# Editing a minibinder against addiction module toxin RelE

The target is addiction module toxin RelE from Candidatus Synechococcus spongiarum.

Target sequence: MATGRRLEHSGEFERALQSFAKKDRRLREQVGKVLELRLQQGPGNDPKLQRVEGCPVFKTRIPAQGRGKRGGARVIYYCDHERLLPLFIYIKSKKENTNREDIGQIRNALQAAGLWPE

Starting binder sequence: MRRPIPWDEVLARIRALERRARRAGDPGLLRFARALERYLQEFNQSVTQLDLAAARRIKRRLARRFAAGGGPEAQALVRLIDRYSSLAIAIMAR

In silico complex, binder last:
Amino acid sequence: MATGRRLEHSGEFERALQSFAKKDRRLREQVGKVLELRLQQGPGNDPKLQRVEGCPVFKTRIPAQGRGKRGGARVIYYCDHERLLPLFIYIKSKKENTNREDIGQIRNALQAAGLWPE
Amino acid sequence: MRRPIPWDEVLARIRALERRARRAGDPGLLRFARALERYLQEFNQSVTQLDLAAARRIKRRLARRFAAGGGPEAQALVRLIDRYSSLAIAIMAR
Repeated sequence: MATGRRLEHSGEFERALQSFAKKDRRLREQVGKVLELRLQQGPGNDPKLQRVEGCPVFKTRIPAQGRGKRGGARVIYYCDHERLLPLFIYIKSKKENTNREDIGQIRNALQAAGLWPE
Repeated sequence: MRRPIPWDEVLARIRALERRARRAGDPGLLRFARALERYLQEFNQSVTQLDLAAARRIKRRLARRFAAGGGPEAQALVRLIDRYSSLAIAIMAR
């Protein structure tokens, strides 16, 4: 039963999104659309992140805008049949994949939400 | 009906139709089911790109190509896929 999934919030994600959105006014709108699509339809073919203790954590792509200099963004989110929780956002051109510090941040966010296995 | 329609449920129903076509020895229904899966893949690619024009173009193909055929169960699935596609387009168009 994927219906009724709710969108939850993370202060760290919101602060990071606000920071990136200062230079890209469409980014907040695009992230909102992508998150709502995932909320309604599930993760689809989004790749599942490794090294998160089997948690259903996925990476989705936010398309680059027009001829802007910013590469595409990536959003890391937790998604099960009860909730979708955005965890982390980064710019593709500055980072290819999540590093150890990013995984620690993701783990901390999942622990704070009660979603990390004990 | 206002309930969201998850991608994996839509795909599972297409694949169930495929299995039924195979069991029945019905190559027309099998081709129909495989074409629906290709539609779903192409449509979701346009959604991933937030490409509203492409999504609308692809959805018009659903109405044209799958307007008839496959029997009542297949047509019910086409209506489900139409609703799935319309919801995604509505979100993208906001």

Every structure and outcome here is a computed prediction rather than a measurement.

## Round 1: Ile91Arg

Binder Ile91, in helix 4, rests against target Glu36, Leu37 and Gln40. With Ile91Arg in place, the binder is predicted to fall far short of the starting design, which remains the baseline.

The variant has no reliable binding pose. Arginine might look like a partner for target Glu36, but the likely problem is that a long, charged side chain cannot replace compact hydrophobic packing on target Leu37.

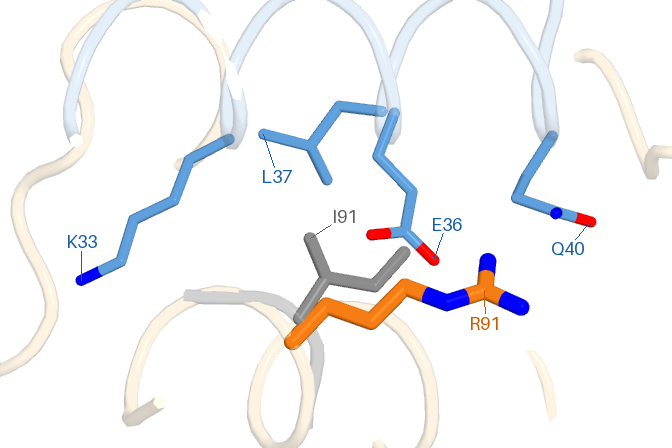
Ile91Arg overlaid on the baseline pose, with the old side chain in gray, the new one in orange, and target Lys33, Glu36, Leu37 and Gln40 in blue. The close-ups each come from a single predicted structure, whose polar contacts are dashed; the discussion ignores those that don't recur across predictions.

## Round 2: Gln49Met

Binder Gln49, in helix 2, only grazes target Pro63. Gln49Met comes out as probably indistinguishable from the baseline in predicted binding, and it is not kept.

Methionine makes the same glancing contact, so the extra hydrophobicity seems to buy little. Elsewhere, binder Tyr84 loses its backbone hydrogen bond with target Gln41.

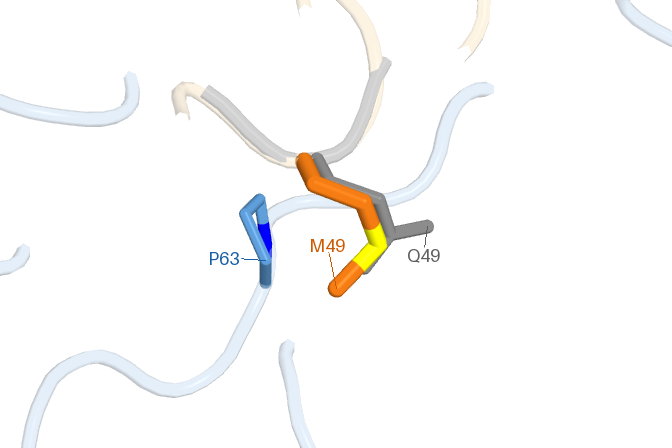
Gln49Met beside target Pro63.

## Round 3: Arg94Trp

Arg94, the binder's C-terminal residue, makes a backbone hydrogen bond with target Lys33 and a salt bridge with target Glu36. As a variant of the baseline, Arg94Trp is predicted to be a much weaker binder and is dropped.

No dependable pose emerges. Tryptophan cannot form the salt bridge, and its bulky ring is plausibly a poor fit for this charged patch.

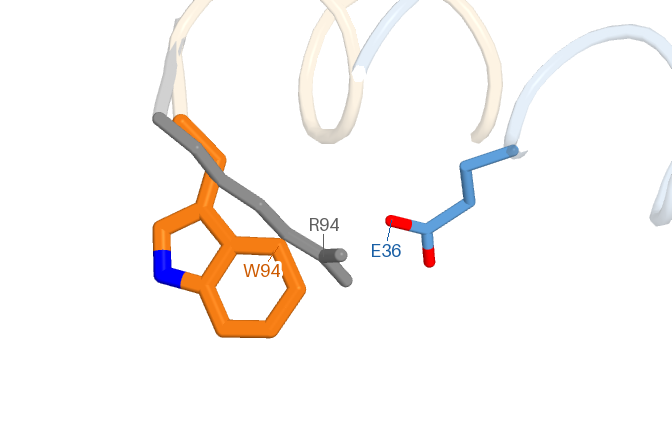
Arg94Trp overlaid on the baseline pose, with target Glu36.

## Round 4: Pro6Thr + Trp7Tyr + Gln49Met

Binder Pro6, in the N-terminal loop, brushes target Gln40 and Gln41. Binder Trp7, in helix 1, shares a backbone-to-backbone hydrogen bond with target Gln41 and lies against target Gly44 and Asn45, while binder Gln49 grazes target Pro63. Following these edits, predicted binding is enhanced, and all three enter the baseline.

Thr6 now packs against target Gln41. Tyr7 keeps the tryptophan's contacts and adds a hydrogen bond to target Asn45, while Met49 still hardly reaches target Pro63. Binder Tyr84 also gains a hydrogen bond to target Gln41, and binder Met92 settles against target Leu37. Since Gln49Met alone is neutral, a better polar fit at positions 6 and 7 is a reasonable guess, but no single edit can take the credit.

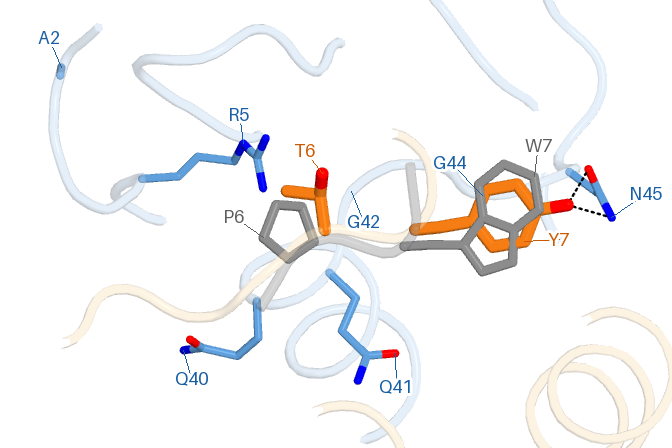
Trp7Tyr and Pro6Thr with target Ala2, Arg5, Gln40, Gln41, Gly42, Gly44 and Asn45.

## Round 5: Ile91Arg

In the updated baseline, binder Ile91 still sits on target Glu36, Leu37 and Gln40. With Ile91Arg in place, the modelled binder underperforms the baseline by a wide margin, and the edit is discarded.

Again the complex cannot be placed with confidence. The same result in two backgrounds suggests that the interface depends on nonpolar packing here.

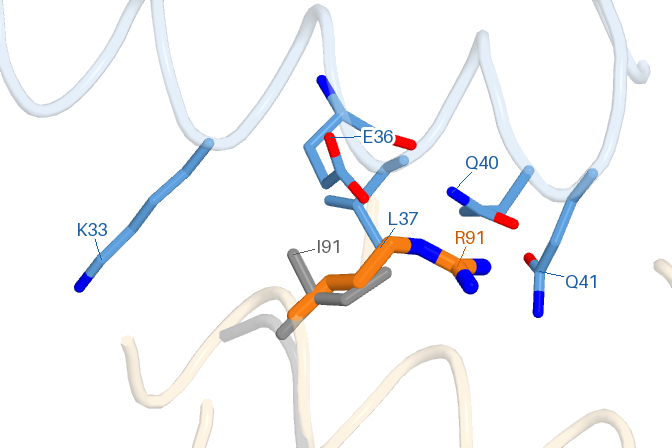
Ile91Arg overlaid on the baseline pose, with target Lys33, Glu36, Leu37, Gln40 and Gln41.

## Round 6: Tyr7His + Met92Glu

Binder Tyr7 hydrogen-bonds to target Gln41 and Asn45 and covers target Gly44. Binder Met92, in helix 4, has a backbone hydrogen bond with target Lys33 and leans on target Leu37. The prediction flags this pair as probably far looser than the baseline, so neither edit is kept.

There is no trustworthy pose to inspect. Histidine offers a smaller ring, and glutamate puts a charge beside a target leucine. Either or both could be responsible.

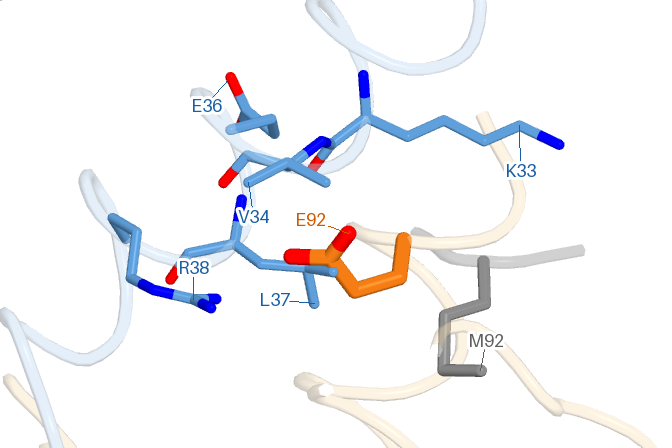
Met92Glu overlaid on the baseline pose, with target Lys33, Val34, Glu36, Leu37 and Arg38.

## Round 7: Pro4Ser

Binder Pro4, in the N-terminal loop, lies against target Gln40. The Pro4Ser variant is predicted to be about as effective a binder as the baseline, which stays unchanged.

Serine touches the same glutamine, so this contact apparently does not need proline's rigid ring.

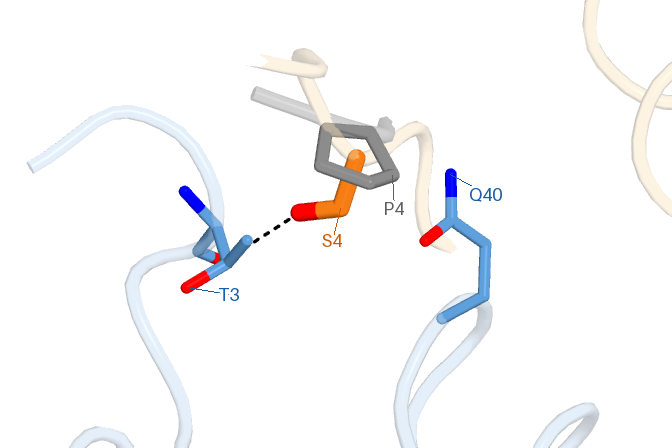
Pro4Ser with target Thr3 and Gln40.

## Round 8: Tyr7Leu + Leu87Ile + Arg94Thr

Binder Tyr7 engages target Gln41, Gly44 and Asn45, and binder Leu87, in helix 4, rests on target Gln40. In this baseline, binder Arg94's steady contact is its backbone hydrogen bond with target Lys33. Following the three edits, computed binding is reduced, and none is carried forward.

Leu7 keeps the backbone bond to target Gln41 and the packing on Gly44 but loses Asn45. Ile87 still meets target Gln40, whereas Thr94 only skims target Lys33. Binder Met92 also comes away from target Leu37. The losses at positions 7 and 94 look like the main cost, though their effects cannot be separated.

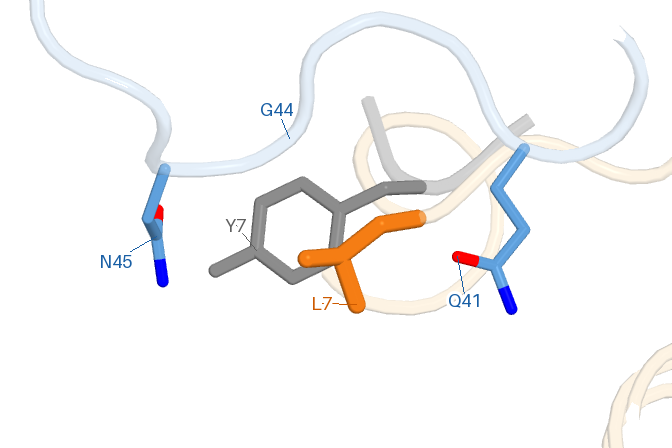
Tyr7Leu with target Gln41, Gly44 and Asn45.

## Round 9: Phe43Leu + Ile89Val

Neither binder Phe43, in helix 2, nor binder Ile89, in helix 4, has a consistent contact with the target. With both edits in place, the binder is predicted to outbind the baseline, and it becomes the new one.

The new residues stay out of the interface too. Binder Tyr84 even gives up the extra hydrogen bond to target Gln41 gained in round 4, and binder Met92 loses its packing on target Leu37. The contacts do not explain this gain. Smaller hydrophobic side chains might change how the binder's own helices fit together, but that is speculation.

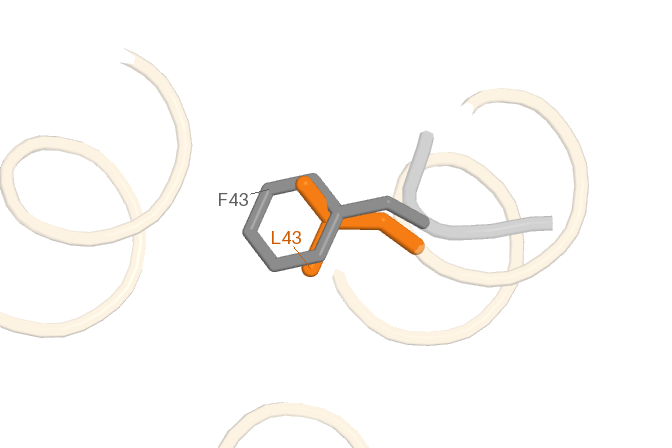
Phe43Leu, with no target residue near enough to draw.

## Round 10: Leu50Phe + Arg94Gln

Binder Leu50, in a loop, nestles against target Gln30, Val34 and Pro63. Binder Arg94 here has both its backbone bond with target Lys33 and its salt bridge with target Glu36. This pair registers as probably looser than the baseline in the prediction and is left out.

Phe50 keeps leucine's partners and also reaches target Lys33. Gln94 retains the backbone bond but trades the salt bridge for a hydrogen bond. Binder Asn44 gains a hydrogen bond to target Asn45 as binder Tyr7 loses its own, and binder Tyr84 gains one to target Gln41. Added contacts evidently need not mean a better design. The lost charge pairing may outweigh them, or the larger ring may shift the fit.

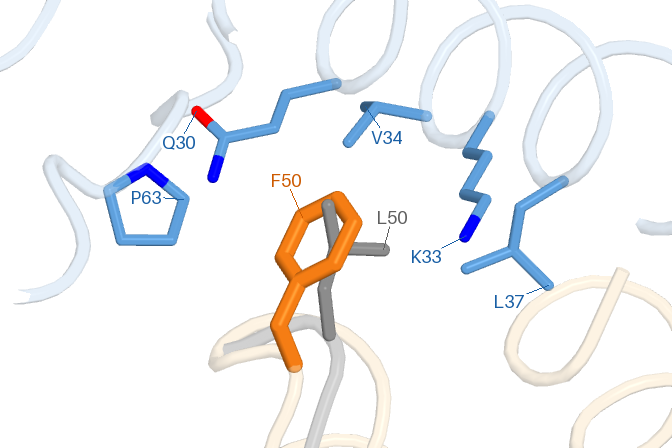
Leu50Phe with target Gln30, Lys33, Val34, Leu37 and Pro63.

## Round 11: Tyr7Arg

Binder Tyr7 lies over target Gly44 and Asn45, hydrogen-bonding to the latter and to the backbone of target Gln41. As a variant of the baseline, Tyr7Arg is expected to bind much more weakly and is not adopted.

Arg7 preserves only the backbone-to-backbone bond, and binder Tyr84 loses its backbone bond with target Gln41. This single edit shows that the side chain matters to the prediction. An aromatic ring probably covers the surface around the target glycine better than a flexible, charged chain can.

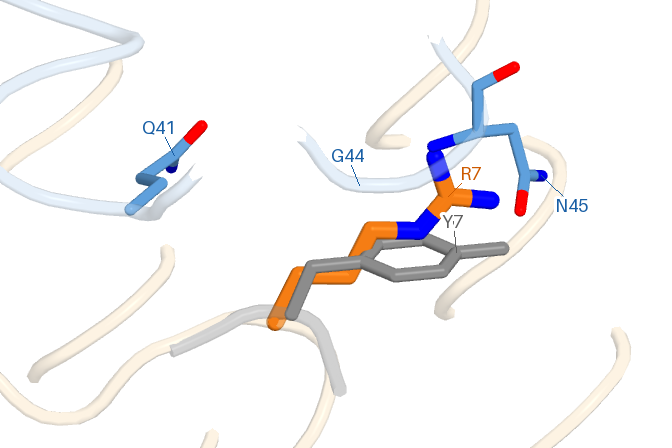
Tyr7Arg with target Gln41, Gly44 and Asn45.

## Round 12: Arg2Lys + Leu50Arg + Arg94Lys

Binder Arg2, in the N-terminal loop, has no lasting target contact. Binder Leu50 sits on target Gln30, Val34 and Pro63, and binder Arg94 holds target Lys33 and Glu36. Following these edits, predicted binding drops sharply, and the baseline stands.

No convincing pose is found. Both lysine edits conserve charge, so the leading suspect is Leu50Arg, which brings a charge onto a largely nonpolar patch. Lysine's shorter reach at position 94 could also contribute.

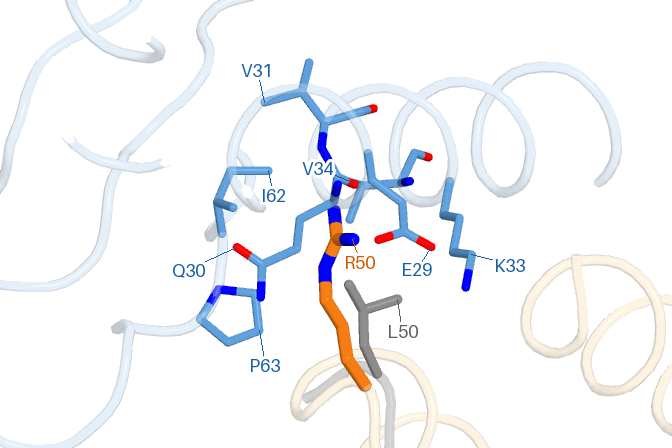
Leu50Arg overlaid on the baseline pose, with target Glu29, Gln30, Val31, Lys33, Val34, Ile62 and Pro63.

## Round 13: Ala12Arg

Binder Ala12, in helix 1, makes no regular contact with the target. With Ala12Arg in place, the binder appears to match the baseline in modelled binding, and alanine stays.

Arginine finds no steady partner on the target either. It is presumably tolerated because it lies outside the interface.

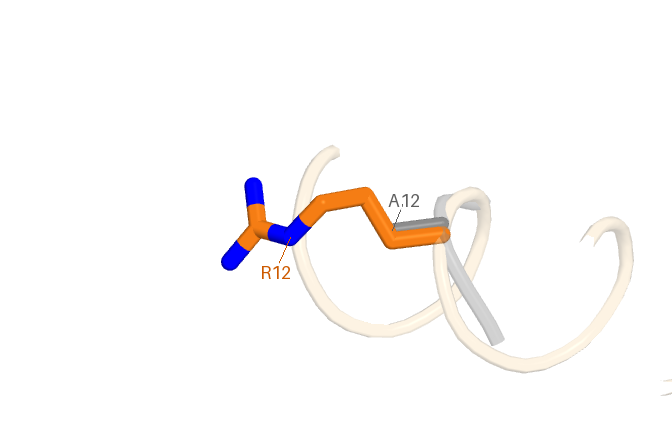
Ala12Arg, with no target residue near enough to draw.

## Round 14: Tyr84Asn

Binder Tyr84, in helix 4, presses against target Gln41 and makes a backbone hydrogen bond with it. Tyr84Asn is flagged as probably far looser than the baseline in predicted binding and is set aside.

The variant yields no reliable pose. Asparagine can form hydrogen bonds, but it is likely too short to reproduce tyrosine's reach and packing surface.

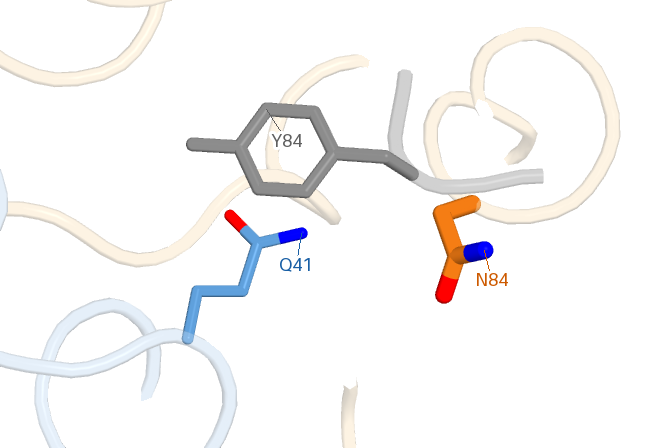
Tyr84Asn overlaid on the baseline pose, with target Gln41.

## Round 15: Arg3His

Binder Arg3, in the N-terminal loop, lightly brushes target Thr3 and Gly4. Arg3His is computed to be about as good a binder as the baseline and is not retained.

Histidine skims the same residues along with target Ala2. Contact between the two N-termini seems too slight for this swap to matter.

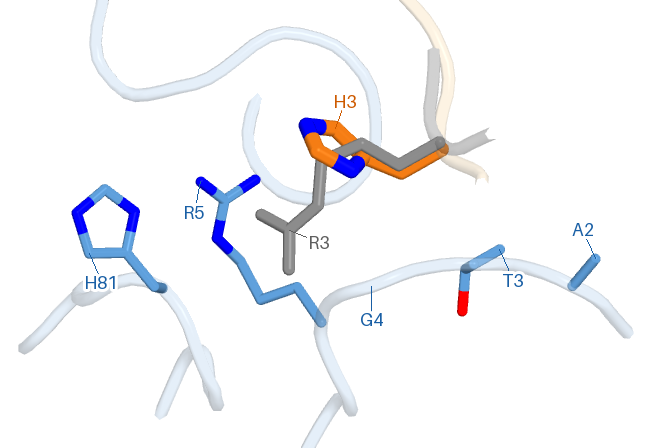
Arg3His with target Ala2, Thr3, Gly4, Arg5 and His81.

## Round 16: Met92Ile

In this baseline, binder Met92 makes its backbone hydrogen bond with target Lys33 but has no steady packing on the target. Following Met92Ile, predicted binding is enhanced, and the edit is kept.

Ile92 preserves the backbone bond and packs against target Leu37. Elsewhere, binder Thr48 gains a hydrogen bond to target Arg38, binder Met49 settles onto target Pro63, and binder Leu50 reaches target Lys33. The stiffer, branched side chain may seat helix 4 in a way that also draws helix 2 and its loop closer.

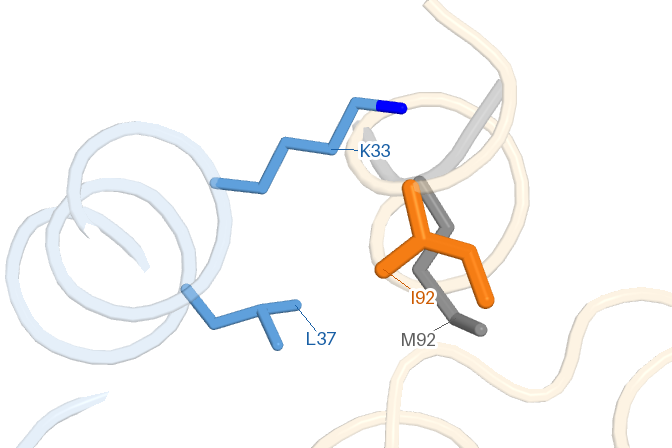
Met92Ile with target Lys33 and Leu37.

## The resulting design

The best design overall carries Pro6Thr + Trp7Tyr + Phe43Leu + Gln49Met + Ile89Val + Met92Ile. It is predicted to bind far better than the starting design, and its interface is modelled with confidence.

Final binder sequence: MRRPITYDEVLARIRALERRARRAGDPGLLRFARALERYLQELNQSVTMLDLAAARRIKRRLARRFAAGGGPEAQALVRLIDRYSSLAVAIIAR

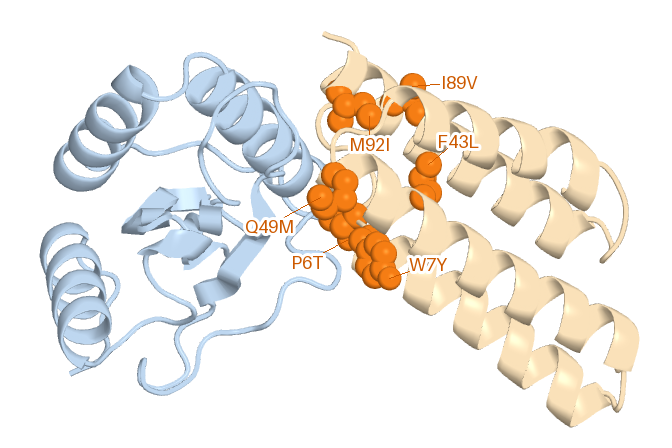
The whole final complex, with the target in pale blue, the binder in pale orange, and side chains that differ from the start as orange spheres.

## What this target wants from a binder

The predictions favor hydrophobic side chains around target Val34, Leu37 and Pro63. Binder Val47, Ile91 and Ile92 gather on target Leu37, while binder Leu50 spans target Val34 and Pro63, with binder Met49 alongside. Isoleucine is preferred to methionine at binder position 92.

Around target Gln41, Gly44 and Asn45, they favor aromatic side chains that can also hydrogen-bond, namely binder Tyr7 and Tyr84, supported by packing from binder Thr6 and Leu87. At binder position 94 they favor arginine, which can pair with target Glu36. Every variant replacing it fares worse, although only tryptophan is tested alone. Outside the interface, binder Leu43 and Val89 are favored as a pair, for reasons the contacts do not reveal.

The predictions argue against arginine at binder positions 7 and 91, a short side chain such as asparagine at 84, and tryptophan at 94. Charges at binder positions 50 and 92 also look risky, though that evidence comes from combined edits. Binder positions 3, 4 and 12 accept the substitutions tried with little predicted effect.